Student: One feature of this target stands out: a proline held between a phenylalanine and a glycine, in a loop beside a helix. The target is the HicB-like antitoxin domain of a cyanobacterial protein, and the binder is a nanobody. Here are the starting sequences.

Target: MKTFTAIIERDSQTNLYVGYVPGFPGAHSQGETLDELQQNLREVIEMLLEDTEPIFETEFIGTQQIILHSA

Starting nanobody: EVQLQESGGGLVQAGGSLRLSCAASGSISRLISMGWYRQAPGKQREVVAVIDSLDHTEYVDSVKGRFTISRDNAKNTVYLQMNSLKPEDTAVYYCNVIFIRGTIYREWGKGTLVTVSS

Co-folded model of the target and the binder:
Amino acid sequence: MKTFTAIIERDSQTNLYVGYVPGFPGAHSQGETLDELQQNLREVIEMLLEDTEPIFETEFIGTQQIILHSA
Amino acid sequence: EVQLQESGGGLVQAGGSLRLSCAASGSISRLISMGWYRQAPGKQREVVAVIDSLDHTEYVDSVKGRFTISRDNAKNTVYLQMNSLKPEDTAVYYCNVIFIRGTIYREWGKGTLVTVSS
């Protein structure tokens, strides 16, 4: 079993969800729902893995909010 | 039917620059990504750069800082600006598109040869 971490954004102009795997060139997809995005991204990743395995030079650790307080 | 046409390949001296173009003809209803791959003699085809519908870009480490991918939405065209070229960049460069039309499709161009002389 292989797992990949995707960053997901929503395009406010189209309302489509766009996802991609950092460090895995070509591992991008979109969907009208998060479920559709996940399915489409899985299909793209499976297609890419038929060609070659990605080599990740870095490790994903997480996200962190940086808060600026008004003065 | 989507067809891809590359142009801009050629012979260039090390340290030089080239700009590749790839135009997609046909209907692309929901673009996922466009990109460039390359294949040197005796090696496997490798990804070079990819750009998606929100202009997120990814590059293979060996070209970062030297190559820039971009696209023109109005023309369904993707570009690869290649600067500071090295002999190891010598390869056939292939354009690639991934899009949704009921299901996910991937199309390849015929390739354009880039030769970098020392």
């Amino acid at each position: 079993m292989k797992t990949f971490t995707a960053i997901i954004e929503r395009d406010s102009q189209t309302n489509l969800y766009v996802g991609y795997v950092p460090g895995f060139p070509g591992a991008h997809s979109q969907g009208e729902t998060l479920d559709e995005l996940q399915q489409n991204l899985r299909e793209v990743i499976e297609m890419l893995l038929e060609d070659t395995e990605p080599i990740f030079e870095t490790e994903f650790i997480g996200t962190q909010q940086i808060i600026l307080h008004s003065a | 039917e989507v067809q891809l046409q590359e142009s801009g390949g050629g012979l260039v001296q090390a340290g030089g620059s080239l700009r590749l173009s790839c135009a997609a003809s046909g209907s692309i209803s929901r673009l996922i990504s466009m990109g460039w791959y390359r294949q040197a003699p005796g090696k496997q085809r490798e990804v070079v750069a990819v750009i998606d519908s929100l202009d997120h870009t990814e590059y293979v480490d060996s070209v970062k800082g030297r190559f820039t991918i971009s696209r023109d939405n109005a023309k369904n065209t993707v570009y690869l600006q290649m600067n500071s070229l090295k002999p190891e960049d010598t390869a056939v460069y292939y354009c690639n598109v991934i899009f949704i039309r009921g299901t996910i499709y991937r199309e390849w161009g015929k390739g354009t040869l880039v030769t970098v002389s020392s």

Tutor: That proline is Pro25, counting straight along the chain as shown, as I do for the nanobody too. In the starting model, binder residues Val47, Val50 and Glu58 lie against it. CDR2 also reaches the strands, while CDR3 lies along the helix. Every structure and every binding effect here is computed, not measured. "The template" means the best design so far, and each step changes it.

Student: Step one is p.Ser33Thr in CDR1 with p.Tyr59Phe at the end of CDR2. What do the old residues do?

Tutor: Ser33 has no steady target contact, and Tyr59 only grazes Pro25. The pair brings no predicted change, so the template stays. Thr33 now rests on target His28, but Arg30 of the binder loses its hydrogen bond to Gln30. Those shifts may offset each other.

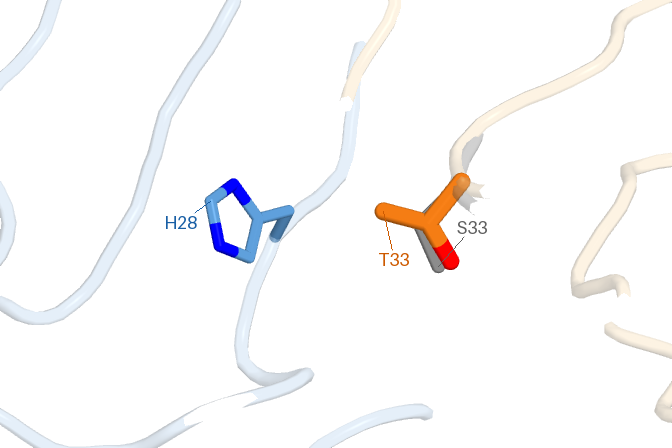
Close-up of p.Ser33Thr, with the old side chain gray, the new one orange and target His28 blue. These views use one predicted model apiece and draw its polar contacts as dashes; the text follows the consensus of the predictions, so the two can differ.

Student: Next, p.Glu58Asp in CDR2 and p.Tyr105Arg in CDR3?

Tutor: Glu58 hydrogen-bonds to the backbone of Gly23 and leans on Pro25; Tyr105 touches nothing steadily. Again there is no predicted change, and the template is kept. Asp58 still meets Pro25 but bonds to His28 and the backbone of Gly26 instead. Aspartate is shorter with the same charge, which may be why it finds substitute partners. Arg105 stays idle.

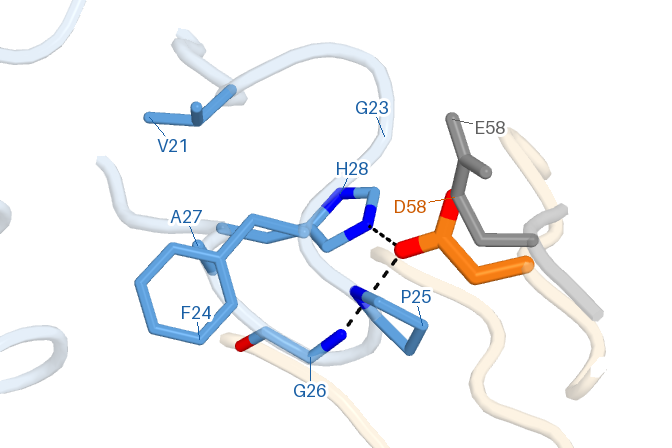
Close-up of p.Glu58Asp near target residues Gly23, Pro25, Gly26 and His28.

Student: Step three pairs p.Ser53Met in CDR2 with p.Ile104Tyr in CDR3.

Tutor: Ser53 lightly touches Val18 and Gln30, while Ile104 packs against helix residues Asn40 and Val44. This is a large predicted loss, and the template stands. The model can't place the variant reliably, so there are no new contacts to read. Tyrosine's bulk against the helix is one possible cause.

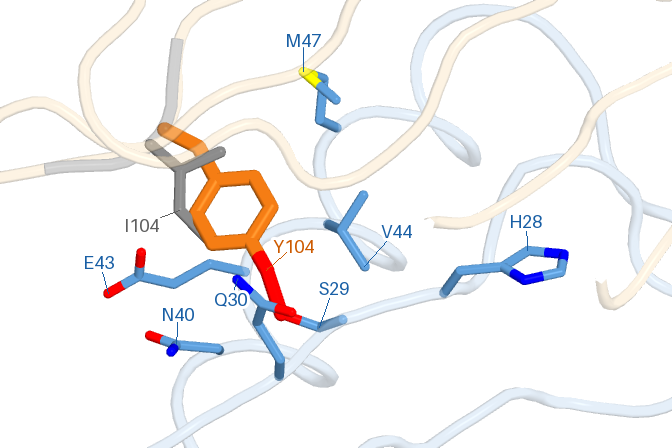
Close-up of p.Ile104Tyr near target residues Asn40, Glu43, Val44 and Met47.

Student: And p.Leu31Val in CDR1 with p.Ile98Gln in CDR3?

Tutor: Leu31 hydrogen-bonds to Gln30 through its own backbone, and Ile98 sits on Val44. The double mutant is predicted to bind worse, so it is dropped. Its placement is too uncertain to give contacts, though polar glutamine is probably a poorer partner for Val44 than isoleucine.

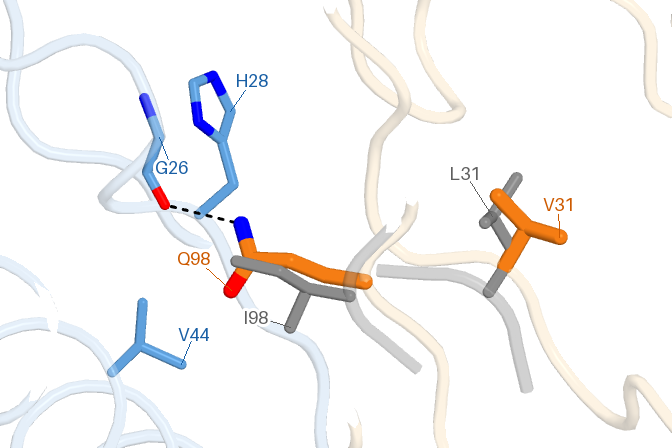
Close-up of p.Ile98Gln and p.Leu31Val near target residues Gly26, His28 and Val44.

Student: Step five returns to two positions, with p.Ser53Arg and p.Ile104His.

Tutor: The old contacts are those of step three: faint ones for Ser53, Asn40 and Val44 for Ile104. No change is predicted, and the template remains. Arg53 forms a salt bridge with Asp11 and a hydrogen bond to Gln30; His104 bonds to Ser29 and Glu43. Yet Arg30 loses its salt bridge with Glu36, and Leu31 its bond to Gln30, so gains and losses may cancel.

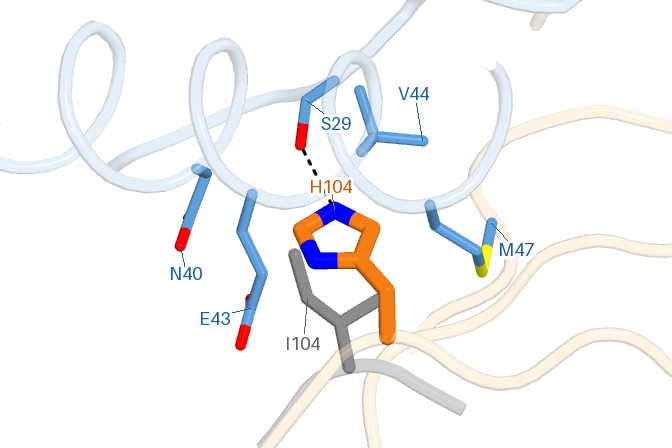
Close-up of p.Ile104His near target residues Ser29, Asn40, Glu43, Val44 and Met47.

Student: Now p.Ser33Thr comes back, this time with p.Ile104Ala.

Tutor: Ser33 is still without a steady contact, and Ile104 still packs on Asn40 and Val44. Here there is a predicted gain, and this pair becomes the new template. Thr33 meets His28, and Ala104 nestles against Glu43, Val44 and Met47. Framework Tyr37 also picks up a hydrogen bond to Glu53. A small side chain may suit the helix surface, but the pair doesn't show which mutation matters.

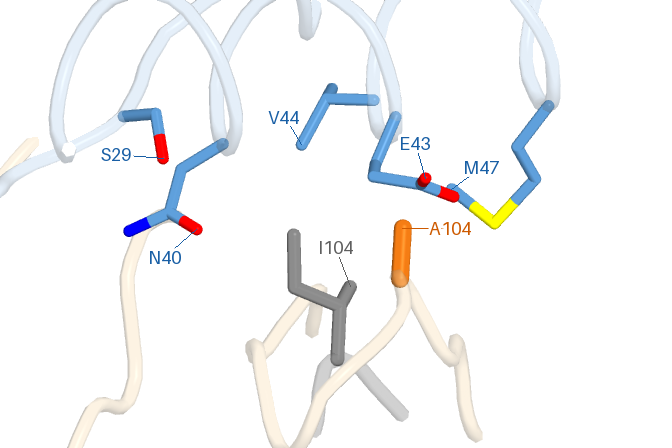
Close-up of p.Ile104Ala near target residues Asn40, Glu43, Val44 and Met47.

Student: Step seven stays in CDR2: p.Asp52Asn and p.His56Pro.

Tutor: Asp52 packs on and hydrogen-bonds to His28. His56 bonds to Glu9 and packs on Tyr20. Together the mutations are predicted to bind far worse, and the template is unchanged. No trustworthy pose emerges, but proline has no polar side-chain group to replace histidine's bond to Glu9.

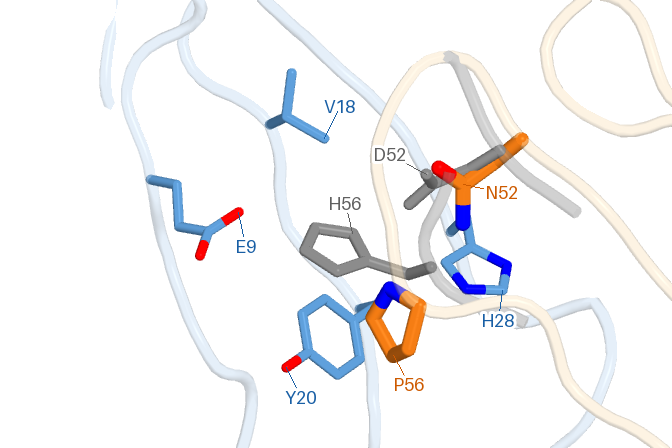
Close-up of p.His56Pro and p.Asp52Asn near target residues Glu9, Tyr20 and His28.

Student: What about p.Tyr59Glu with p.Ile98Arg?

Tutor: Tyr59 now brushes Phe56, and Ile98 packs on Val44 and Met47. The result is a predicted loss; the template holds. Arg98 gains a hydrogen bond to the backbone of His28 and keeps Val44, but leaves Met47. A charged side chain probably suits this greasy patch poorly. Glu59 merely skims Pro25, and Tyr37 loses Glu53.

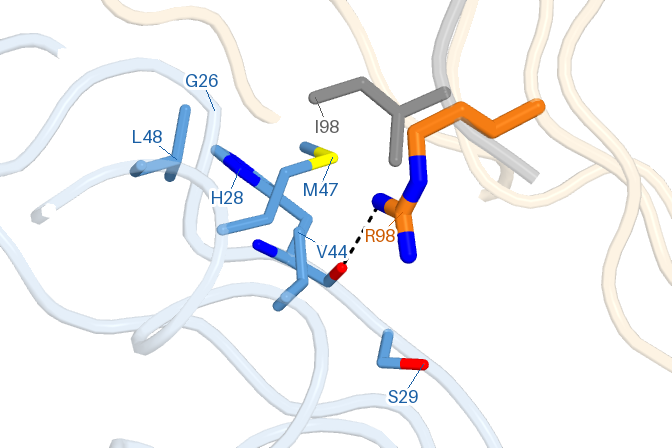
Close-up of p.Ile98Arg near target residues His28, Val44 and Met47.

Student: Then two neighbours in CDR3, p.Thr103Gly and p.Ala104Val.

Tutor: Thr103 hydrogen-bonds to Glu43, and Ala104 packs on Glu43, Val44 and Met47. This pair is predicted to bind worse, so the template stays. Val104 keeps its neighbours and adds Asn40, so its contacts don't explain the loss. Gly103 has no side chain to hold Glu43, which may contribute, as may Tyr37 letting go of Glu53.

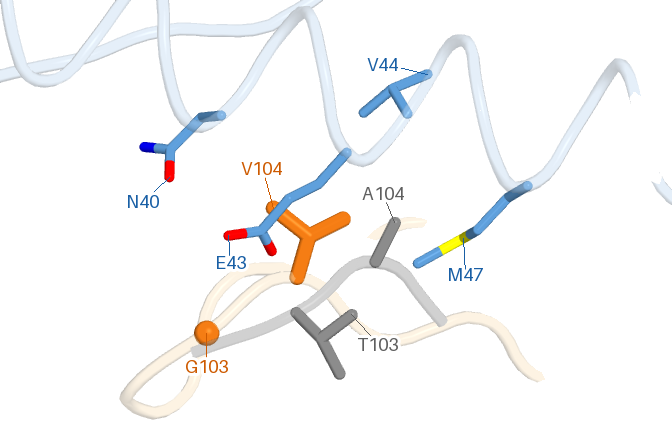
Close-up of p.Ala104Val and p.Thr103Gly near target residues Asn40, Glu43, Val44 and Met47.

Student: Step ten: p.Arg30His in CDR1 and p.Glu58Phe in CDR2.

Tutor: Arg30 has a salt bridge with Glu36; Glu58 bonds to the backbone of Gly23 and packs on Gly23 and Pro25. The computed outcome is a large predicted loss, and the template is retained. Phe58 covers Pro25 and Phe56 but can't make a side-chain hydrogen bond to Gly23, a likely cost. His30 finds no steady partner, and the whole pose shifts.

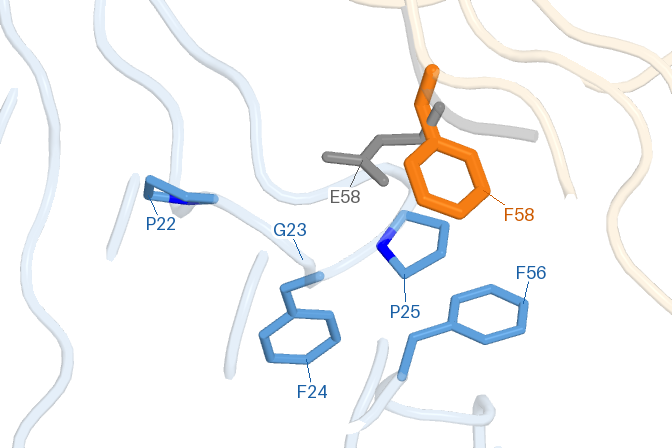
Close-up of p.Glu58Phe near target residues Gly23, Pro25 and Phe56.

Student: Next come p.Ile100His and p.Tyr105Arg, both in CDR3.

Tutor: Ile100 packs on Asn40 and Val44, and Tyr105 barely reaches Met47. The pair brings a predicted gain and becomes the template. His100 keeps Asn40, gives up Val44 and hydrogen-bonds to Ser29; a polar side chain plausibly fits between those two polar residues. Arg105 still hardly meets Met47, though its share can't be separated out.

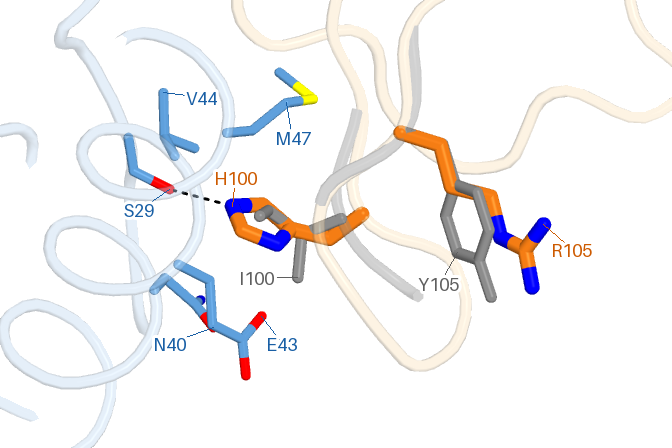
Close-up of p.Ile100His and p.Tyr105Arg near target residues Ser29, Asn40, Val44 and Met47.

Student: Step twelve is p.Ser53Leu with p.Arg106Gln.

Tutor: Ser53 now hydrogen-bonds to Gln30. Arg106, in CDR3, packs on Met47 and forms salt bridges with Asp51 and Glu53. The double mutant is predicted to bind worse, and the template stays put. Gln106 keeps Met47 and a hydrogen bond to Asp51, but being neutral it can't form salt bridges. Leu53 packs on Gln30 without the old bond.

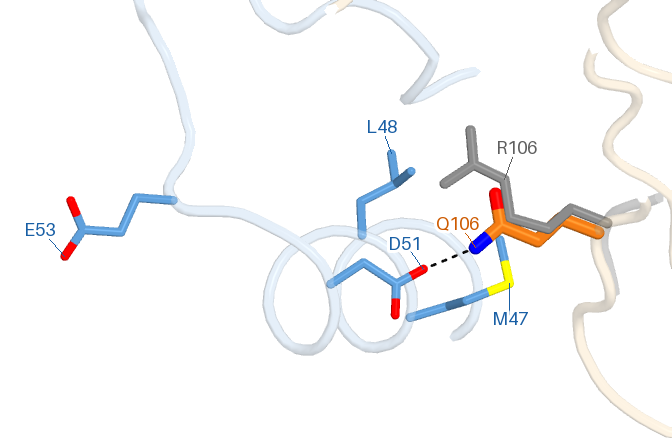
Close-up of p.Arg106Gln near target residues Met47, Asp51 and Glu53.

Student: And p.Asp52Ser with p.Tyr59Trp?

Tutor: Asp52 bonds to and packs on His28, while Tyr59 just grazes Phe56. A predicted loss follows, so neither mutation is kept. Ser52 still packs on His28 but drops the hydrogen bond, perhaps because it is shorter and uncharged. Thr33 makes a bond to His28 instead. Trp59 gets no firmer hold on Phe56 despite its size.

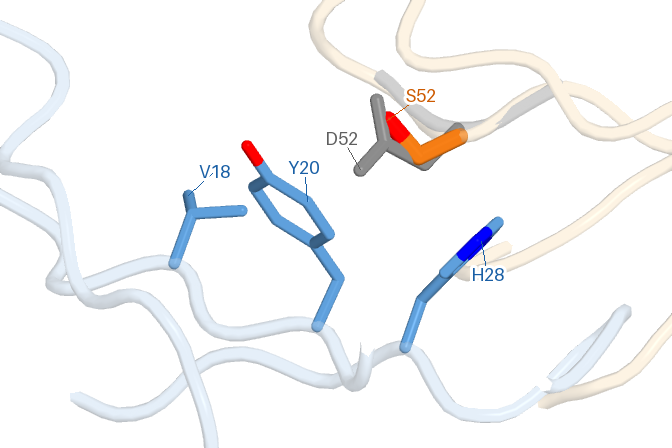
Close-up of p.Asp52Ser near target residues Val18, Tyr20 and His28.

Student: Step fourteen: p.Arg30Thr and p.Glu58Lys.

Tutor: In this template Arg30 only skims Leu16 and Gln30, while Glu58 holds the Gly23 backbone and packs on Pro25. The pair is predicted to bind far worse and is set aside. The model offers no reliable contacts for it. Reversing the charge at position 58 is a plausible culprit, but Arg30 changed too.

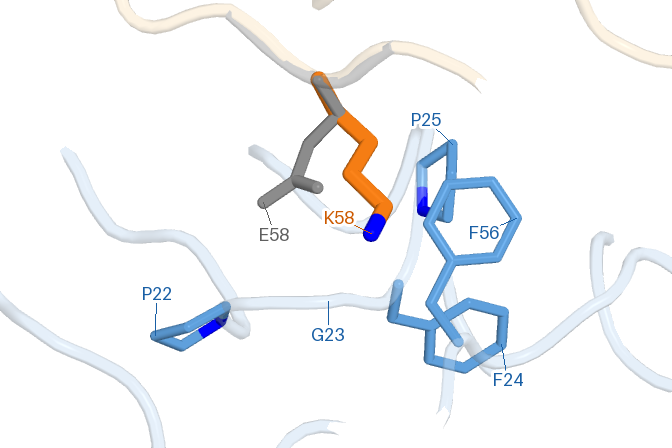
Close-up of p.Glu58Lys laid onto the earlier design's pose, near target residues Gly23, Pro25 and Phe56.

Student: Now p.Val50Lys in CDR2, with p.Arg105Tyr.

Tutor: Val50 packs on Pro25; Arg105 has just its slight touch on Met47. It is a large predicted loss, and the template survives. Again the variant can't be placed with confidence. Lysine's charge probably sits badly where valine met proline, although the pair leaves this unproven.

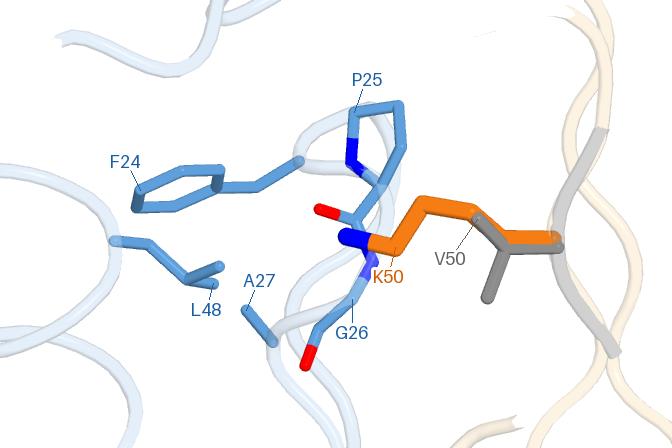
Close-up of p.Val50Lys laid onto the earlier design's pose, near target residues Pro25 and Gly26.

Student: Step sixteen has p.Ser53Thr and p.Tyr59Phe.

Tutor: Ser53 hydrogen-bonds to Gln30, and Tyr59 brushes Phe56. The pair is predicted to bind better and becomes the template. Thr53 keeps the bond and also packs on Gln30, probably through its extra methyl group. Phe59 touches Phe56 as lightly as before, so its part is unclear.

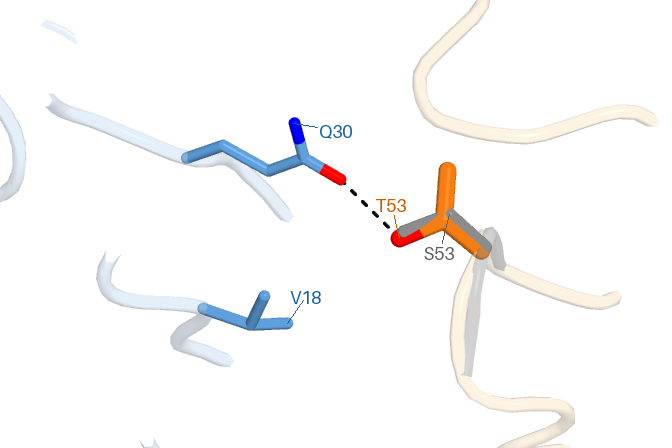
Close-up of p.Ser53Thr near target residues Val18 and Gln30.

Student: Then p.Gly102Tyr with p.Ala104His in CDR3?

Tutor: Gly102 barely meets Glu43. Ala104 packs on Glu43, Val44 and Met47, and its backbone bonds to Glu43. No change is predicted, so the template carries on. His104 adds hydrogen bonds to Ser29 and Glu43, but His100 loses its own contacts with Ser29 and Asn40, a likely trade-off. Tyr102 gains nothing steady.

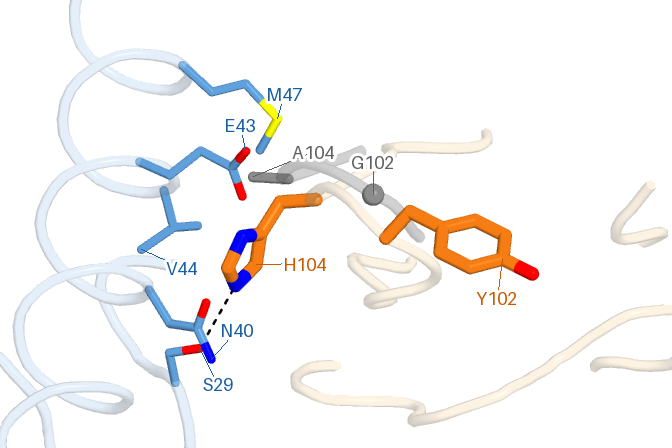
Close-up of p.Ala104His and p.Gly102Tyr near target residues Ser29, Asn40, Glu43, Val44 and Met47.

Student: Step eighteen: p.Leu54Asn in CDR2, p.Thr103Trp in CDR3.

Tutor: Leu54 packs on Asp11 and Val18; Thr103 lightly touches Glu43. There is a predicted loss, and the template stays. Asn54 hydrogen-bonds to Asp11 and still meets Val18, but a polar side chain is probably a weaker match for that valine. Trp103 packs on Glu43 without an evident benefit.

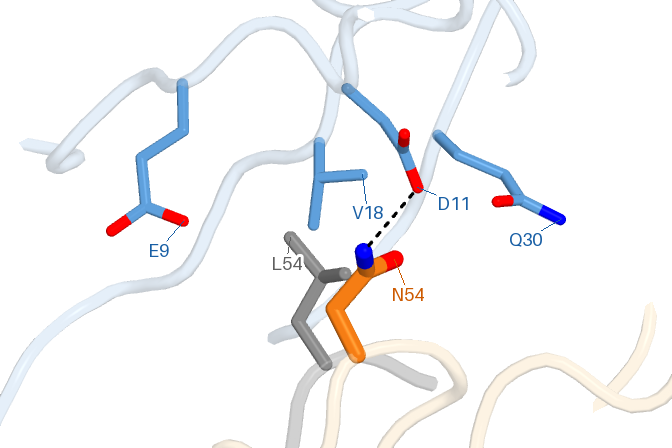
Close-up of p.Leu54Asn near target residues Asp11 and Val18.

Student: Finally, p.Glu58Asp again, with p.Phe59Tyr.

Tutor: Glu58 holds the Gly23 backbone and packs on Pro25, and Phe59 brushes Phe56. This time the loss is predicted to be large, and the template is not replaced. Asp58 moves its bonds to His28 and the Gly26 backbone, just as in step two, where nothing changed overall. Tyr59 loses its faint touch, and Tyr37 loses Glu53. These contacts don't fully explain so large a drop.

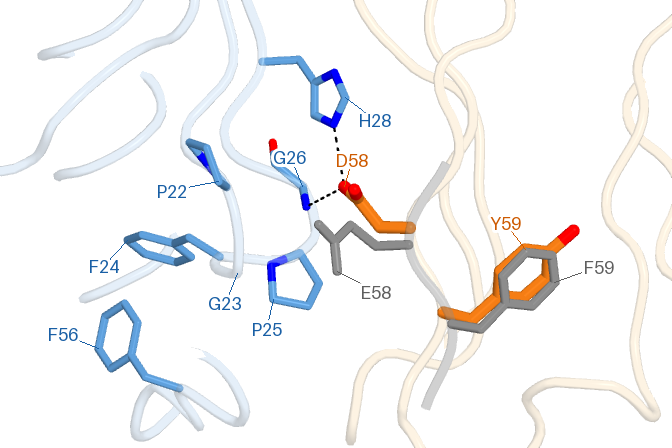
Close-up of p.Glu58Asp and p.Phe59Tyr near target residues Gly23, Pro25, Gly26, His28 and Phe56.

Student: So which design stands at the end?

Tutor: The template from step sixteen, carrying Thr33, Thr53, Phe59, His100, Arg105 and Ala104. It is predicted to bind far better than the start, with moderate confidence in its modelled interface.

Final design: EVQLQESGGGLVQAGGSLRLSCAASGSISRLITMGWYRQAPGKQREVVAVIDTLDHTEFVDSVKGRFTISRDNAKNTVYLQMNSLKPEDTAVYYCNVIFHRGTARREWGKGTLVTVSS

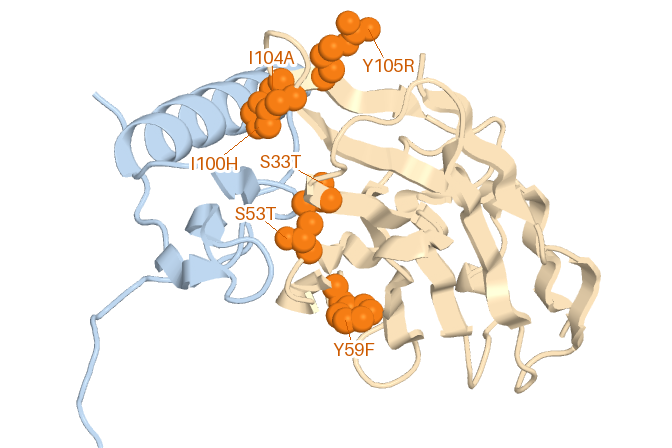
The whole final complex, target pale blue and binder pale orange, with side chains that differ from the start as orange spheres.

Student: What does this target want from a binder?

Tutor: Around Pro25, the predictions favor a hydrophobic Val50 and an acidic Glu58 that reaches the Gly23 backbone. Phenylalanine and lysine at 58 both came with large predicted losses, though Arg30 changed each time; aspartate gave mixed results. On the strands, they favor Asp52 at His28, His56 at Glu9, greasy Leu54 at Val18, and small, polar Thr53 at Gln30.

Along the helix, they favor hydrophobic Ile98 at Val44 and Met47, small Ala104 beside them, His100 near Ser29 and Asn40, and positive Arg106 facing Asp51 and Glu53. Avoid polar or charged replacements at 98, and be wary of tyrosine or valine at 104; histidine there was neutral in both pairs. Phe59 appeared in a neutral pair and a better one, while glutamate and tryptophan there appeared only in worse ones. Since every step changed two residues, these are leanings, not isolated effects.